Interface mutations in a minibinder against a ketosteroid isomerase-like protein

The target was a ketosteroid isomerase-like protein from Actinomycetes.

Target sequence: MSDREDFLIWLQSEFVRAERAMFDGDDGPRRAIWSADEPVSVLGAWRNASNRAELVEAFEELSTSFSHCTDYAFDLIAFDVLGEAAYTVGYERASASIDGEPRTFTLRATQVYRREPGGWRVVHRHADKLG

Starting minibinder sequence: MTNLERFIDLVLDRARRDGRLRRQLDEAFADHPEQRGLFDRVAAAPDGGRQLEAAMDSPDPALSLLGSNVHAIMAVVFLRYIIQKERENR

Structure prediction before any mutation:
Amino acid sequence: MSDREDFLIWLQSEFVRAERAMFDGDDGPRRAIWSADEPVSVLGAWRNASNRAELVEAFEELSTSFSHCTDYAFDLIAFDVLGEAAYTVGYERASASIDGEPRTFTLRATQVYRREPGGWRVVHRHADKLG
Amino acid sequence: MTNLERFIDLVLDRARRDGRLRRQLDEAFADHPEQRGLFDRVAAAPDGGRQLEAAMDSPDPALSLLGSNVHAIMAVVFLRYIIQKERENR
């Protein structure tokens, strides 16, 4: 099984599970798939962070706004695996409540990942809300 | 100035000061003429981050994808560069 196939399996399992949980108000799985080894950064649709402590705080605060995730999909447009590093470009599409109001939204998301002893980890995310 | 714009400008500024990063970026785009063309324009511009963001925000799907790919490749090359520097400093 190639490095690309291994990455895609992880992406469609652990990563998707974490993002779905986040939009359902549970930031635990997302915190677990982000690297503990700095540097890490998120340039998000709602929050930014430039180190692990800020990132954990941002994810926790943001998760309190999300609930009742009924749909989540990651439309992968491009990716590659380059040894210990990988990237994805795609669209996250979700239906969830934001501050109690049902919403369907799309985020344009670019992420960078590092292969670590325990598996793939996210180290950088940029996301914009499209509408 | 957006956060994406700041990030791109940070990478470009470091590439101007460290020829190794610039060469690694050039190599990553070498076999992709359209990506290379956009990257070269962004790298030469005083407002490169804004120009790349504008490409990503284009209503033209091909240009938007091109911009997103250039952004992603710049970010992953920068990560590899940082890992290399950390190993050299140990």

All complexes were modelled, so the structures and the binding outcomes drawn from them are predictions rather than measurements.

Trial 1. S68Q, in helix 5 of the binder, was computed to be favorable relative to the starting design. The serine had only grazed V89 and R108 on the target's strands, whereas the glutamine packed against V89, probably because its longer side chain spanned the gap. Elsewhere, binder H71 gained a hydrogen bond to target H124, and binder L79 met target R114. This variant became the working design.

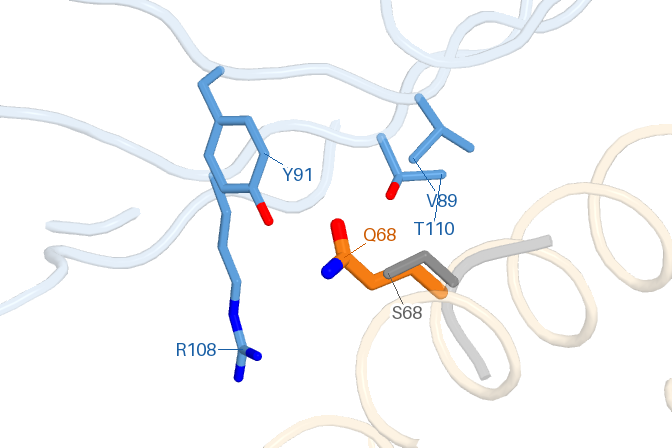
S68Q, with the old side chain in gray, the new one in orange and target V89, Y91, R108 and T110 in blue. In every panel, a dashed line is a polar contact in that particular model; the text follows the consensus of the predictions, so the two can differ.

Trial 2. N3Y+D57N+V76R was computed to be strongly unfavorable and was discarded. Binder N3 had touched target L43 and hydrogen-bonded to N48, binder D57 had formed a salt bridge with target R108, and binder V76 had nestled among target L82, A85, A86, Y87 and V112. The variant could not be placed reliably. Forcing arginine into that largely nonpolar patch was a plausible cause, although the other mutations may have contributed.

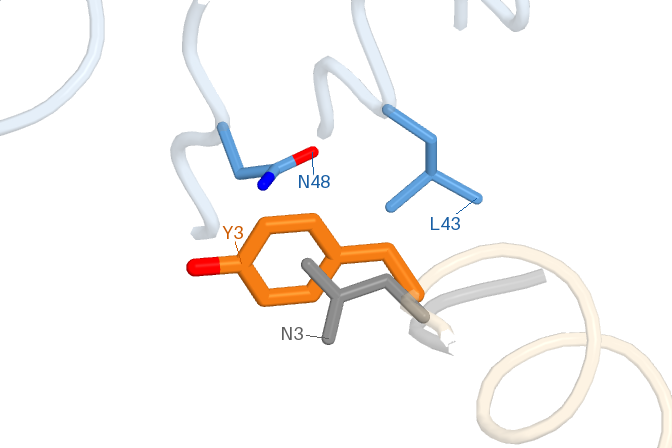
N3Y beside target L43 and N48, with the variant overlaid on the earlier pose.

Trial 3. The pair L4M+N69R was computed to be strongly favorable. In helix 1, methionine kept the leucine's contact with target H126 but not with L43. In helix 5, an asparagine that had scarcely reached target A78 and V89 gave way to an arginine hydrogen-bonded to target Y87. Binder M56 and Q68 now leaned on target R108, binder R80 bonded to the backbone of target L82, and binder D57 no longer lay near the like charge of target D128. The bond from binder H71 to target H124 and the packing of binder V76 on target L82 were lost. The arginine's reach may have helped, but neither mutation was tested alone. Both entered the working design.

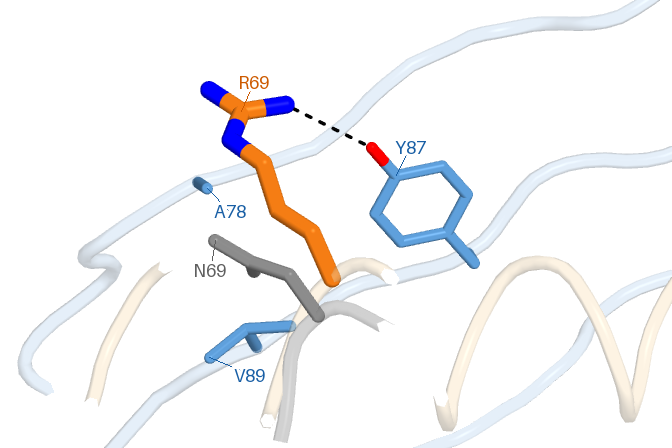
N69R with target A78, Y87 and V89.

Trial 4. For R69L+H71T, the computed outcome was strongly unfavorable, and no dependable binding arrangement emerged. Leucine could not supply the arginine's hydrogen bond to target Y87, and threonine was probably too short to replace a histidine that had rested on target T110 and H126. Either loss could have unseated helix 5, and neither mutation was kept.

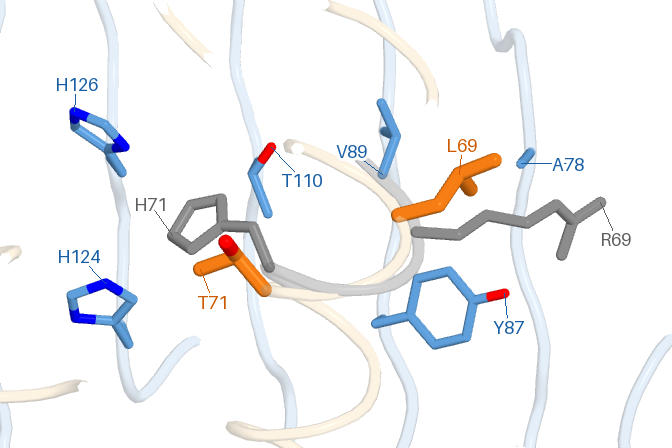
R69L+H71T with target A78, Y87, V89, T110, H124 and H126.

Trial 5. On its own, I82F was computed to be highly unfavorable and was rejected. This residue, late in helix 5, lay against P39 in a target loop both before and after, so the contacts did not explain the result. The rigid aromatic ring may have fitted less well than the smaller, branched isoleucine.

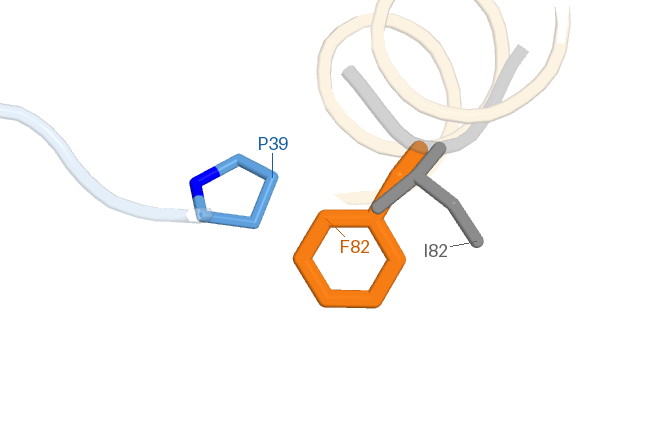
I82F beside target P39.

Trial 6. M4G was computed to be strongly unfavorable, leaving the binder without a well-defined position. The mutation removed the side chain that had lain against target H126. Because glycine also tends to destabilize helices, the cost could have come from lost packing, a looser helix 1 or both. The working design kept M4.

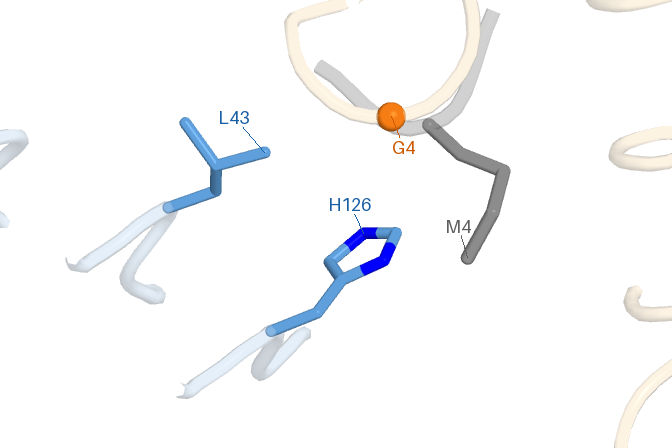
M4G with target L43 and H126.

Trial 7. Together, M4S+M56Y+A72W were computed to be very unfavorable and were dropped. Binder M4 had contacted target H126, binder M56 in helix 4 had held target R108 through packing and a backbone hydrogen bond, and binder A72 had sat against target Y87. Tryptophan may have been too bulky for the alanine's place, but with simultaneous changes and no trustworthy model of the complex, the cause remained open.

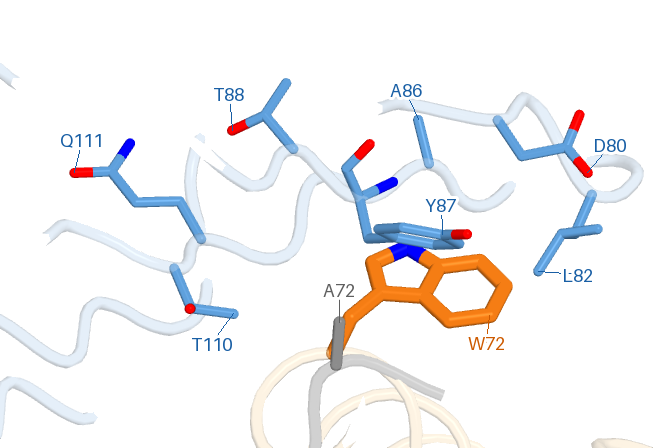
A72W overlaid on the earlier pose, among target residues including L82, Y87 and T110.

Trial 8. E86M, near the end of helix 5, was computed to be strongly unfavorable and was not retained. The glutamate had only brushed target E38 and P39, yet the variant found no clear placement. Such marginal contacts did not account for the outcome.

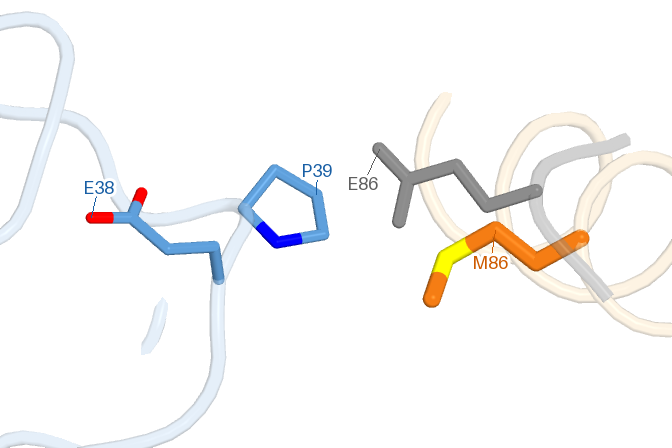
E86M overlaid on the earlier pose, near target E38 and P39.

Trial 9. The computed effect of L65S was highly unfavorable, and the binder's position became uncertain. The leucine, in helix 5, had made only glancing contact with target I77, A78 and V89. It may have shielded this nonpolar surface or supported the binder's own fold in a way that a small polar serine could not. L65 stayed.

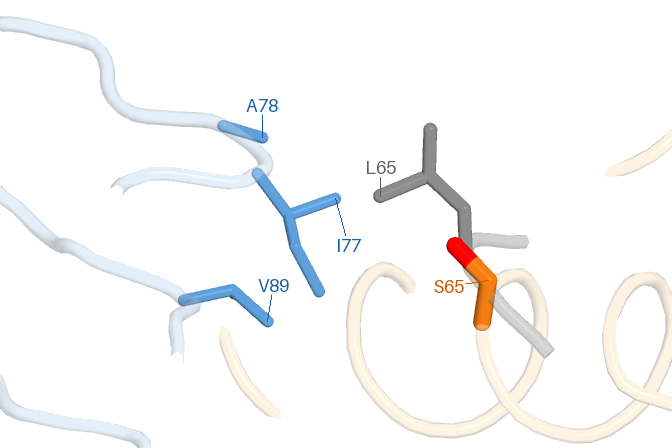
L65S with target I77, A78 and V89.

Trial 10. Q68F+R69V was computed to be strongly unfavorable and yielded no reliable complex. In the working design, Q68 packed against target V89 and R108 and hydrogen-bonded to target Y91, while binder R69 bonded to target Y87. Neither new side chain could make those bonds, which suggested that hydrophobic surface was a poor substitute for polar groups near these tyrosines. The pair was set aside.

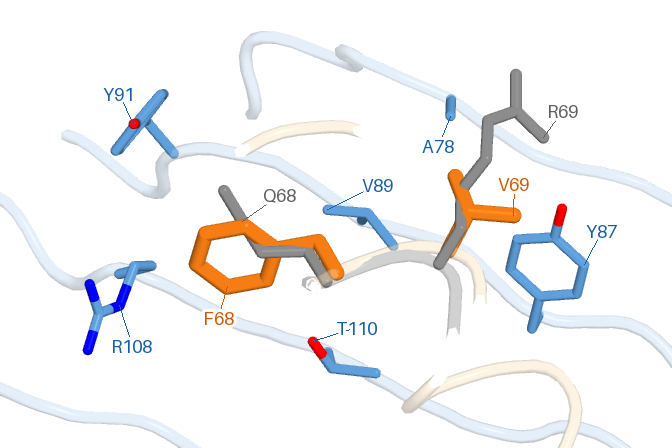
Q68F+R69V among target residues including Y87, V89, Y91 and R108.

Trial 11. With I73K+A75G, the result was computed to be very unfavorable, and the working design stood. Binder I73 had rested on target Y87, and binder A75 had lightly touched target V112 and H124. The variant's placement was unresolved. Lysine brought charge to a nonpolar contact and glycine may have loosened helix 5, but these effects could not be separated.

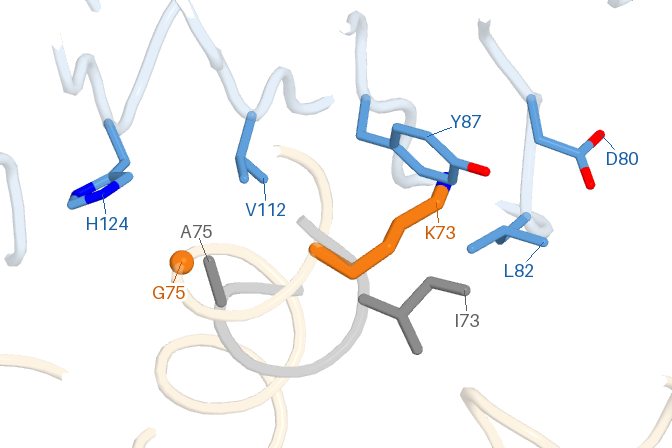
I73K+A75G overlaid on the earlier pose, with target D80, L82, Y87, V112 and H124.

Trial 12. D57N+Q68N+I73A was computed to be strongly unfavorable, gave no settled binding mode and was discarded. The mutations removed the charge that had paired with target R108, shortened the amide side chain that had reached target V89, Y91 and R108, and trimmed the residue lying on target Y87. Each change could plausibly have weakened the predicted binding.

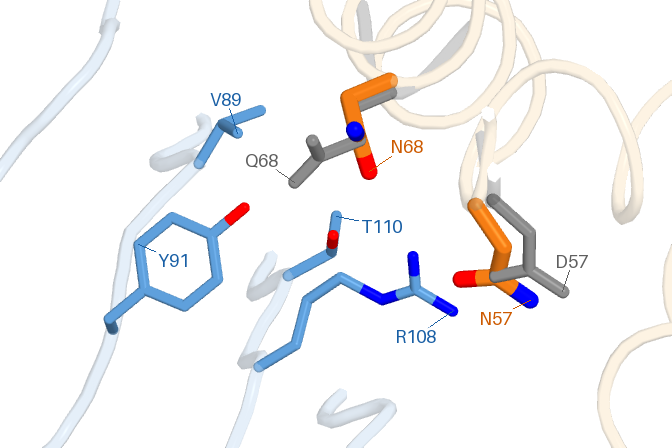
D57N+Q68N overlaid on the earlier pose, with target V89, Y91, R108 and T110.

Trial 13. F7Y+R80P+I83M was computed to be favorable. In helix 1, tyrosine preserved the phenylalanine's packing on target L43 and H124. Proline gave up the arginine's hydrogen bond to the backbone of target L82 and made no persistent contact. Methionine kept the isoleucine's contact with target P39 and extended to D37 and R114, perhaps because a longer, flexible chain could follow the loop. Binder N3 and L65 gained packing on target N48 and V89, respectively, while binder M56 and L79 lost theirs on target R108 and V112. No single mutation could be credited, and all three passed into the working design.

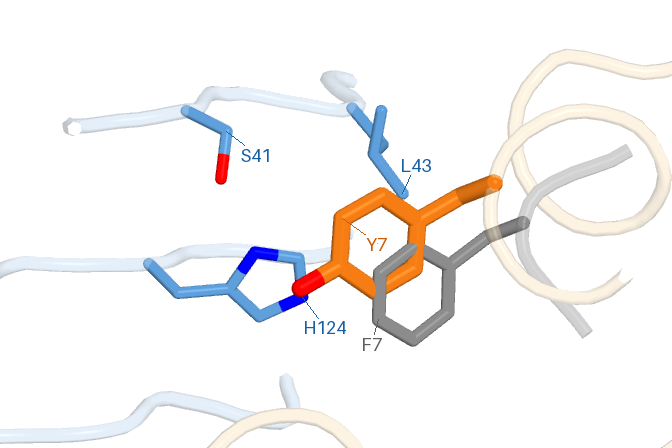
F7Y with target S41, L43 and H124.

Trial 14. The double reversion Y7F+M83I was computed to be strongly unfavorable and was not adopted. The binder shifted: residue 7 kept target L43 but exchanged H124 for H126, and residue 83 left target D37, P39 and R114 for S41 and L43. Binder T2 and N3 found new contacts with target D128, and N3 also with target G44, but binder M56 lost its backbone bond to target R108. Since P80 remained, the preceding gain appeared to depend on Y7, M83 or both, rather than on the proline alone.

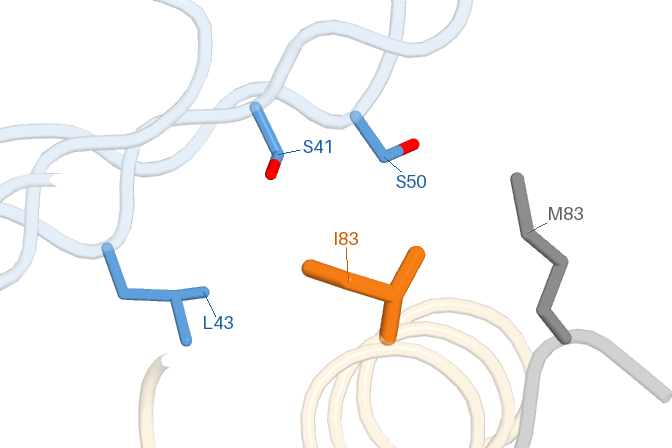
M83I with target S41, L43 and S50, the old binder overlaid on the new pose.

Trial 15. L79S was computed to be highly unfavorable, with no credible placement on the target. The leucine had reached from helix 5 to target P39, V123 and H124, bridging a loop and a strand. Serine probably lacked the size and nonpolar surface to fill that junction, and the leucine was retained.

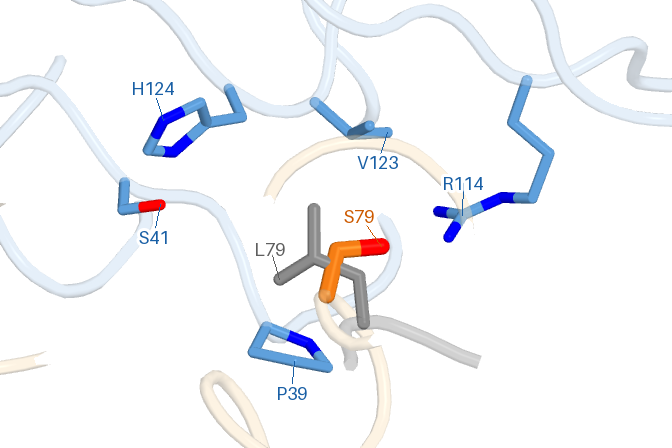
L79S overlaid on the earlier pose, with target P39, S41, R114, V123 and H124.

Trial 16. For R69L+A75K+V76L, the computed result was strongly unfavorable, and the complex was poorly defined. Binder R69 had both packed against and hydrogen-bonded to target Y87, while binder A75 and V76 had fitted against target H124 and V112, respectively. Loss of the bond, crowding by the larger residues at 75 and 76, or both may have been responsible. None of the mutations was kept.

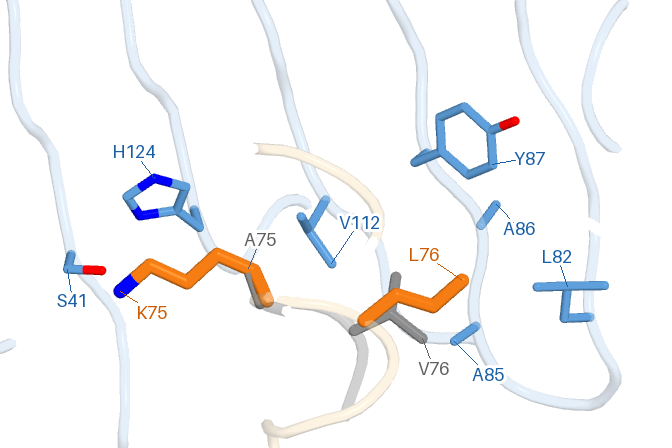
A75K+V76L among target residues including Y87, V112 and H124.

Trial 17. I73A+M83I was computed to be very unfavorable and was rejected. Alanine no longer held the isoleucine's contact with target Y87. Residue 83 stayed on target P39 and met E38 but lost D37 and R114, and binder N3 ceased to pack on target N48. The result suggested that side-chain reach mattered at one or both mutated positions.

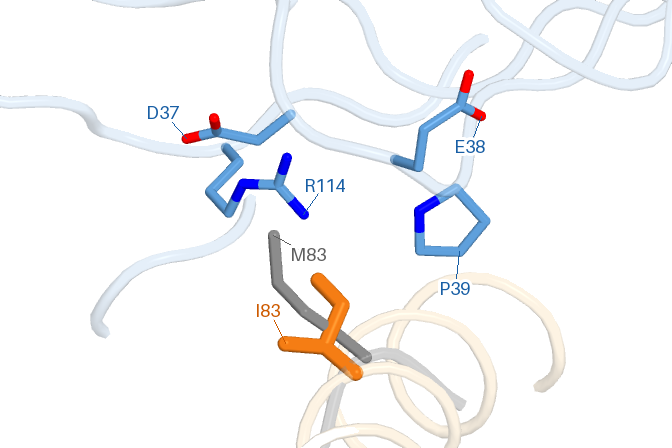
M83I with target D37, E38, P39 and R114.

Trial 18. The charge reversal E86K was computed to be strongly unfavorable, produced no convincing complex and was dropped. The glutamate had merely skirted target E38 and P39, and a lysine might have been expected to attract E38. As with methionine at this position, the contacts offered no explanation, though a role for E86 within the binder remained possible.

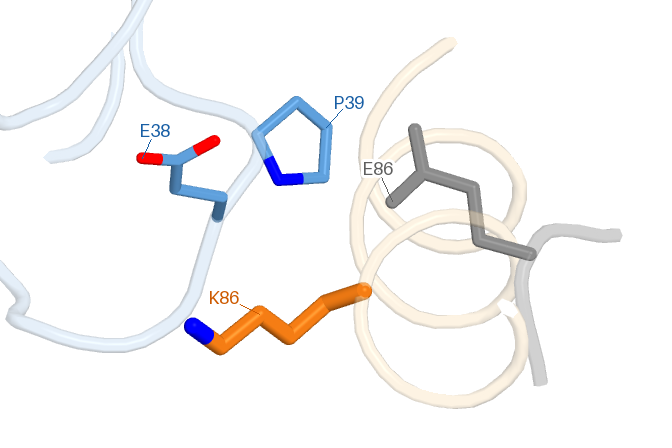
E86K overlaid on the earlier pose, beside target E38 and P39.

The best design overall was that of trial 13, which carried L4M+F7Y+S68Q+N69R+R80P+I83M. It was computed to be far more favorable than the start, and its interface was modelled with confidence.

Final sequence: MTNMERYIDLVLDRARRDGRLRRQLDEAFADHPEQRGLFDRVAAAPDGGRQLEAAMDSPDPALSLLGQRVHAIMAVVFLPYIMQKERENR

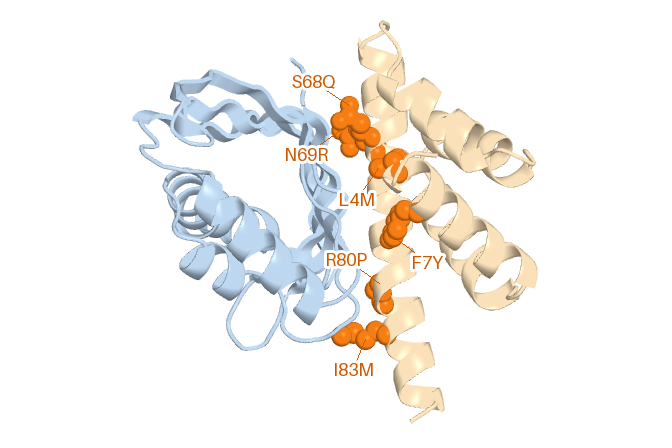
The whole final complex, with the target in pale blue, the binder in pale orange and side chains that differ from the start as orange spheres.

The predictions favored a binder that laid helix 5 across the target's strands, with long polar side chains at 68 and 69: glutamine against target V89 and R108, and arginine bonded to target Y87. Further along, the favored design placed H71 on target T110, H124 and H126, small residues at 72, 75 and 76, and isoleucine at 73 on target Y87, although these positions and 69 were varied only in combinations. Toward the target's P39 loop, the predictions preferred leucine at 79, isoleucine at 82 and, alongside tyrosine at 7, methionine at 83. Binder M4 and Y7 covered target H126, L43 and H124 from helix 1, while binder M56 and D57 engaged target R108 from helix 4.

Single mutations argued against glycine at binder position 4, serine at 65 or 79, phenylalanine at 82, and methionine or lysine at 86. Less directly, the combinations argued against nonpolar replacements at 68 and 69, a shorter or charged residue at 73, and added bulk or charge at 72, 75 and 76. The predictions also favored keeping binder L65 and E86 even when they hardly reached the target, so sparse contact was no sign that a position could be changed freely.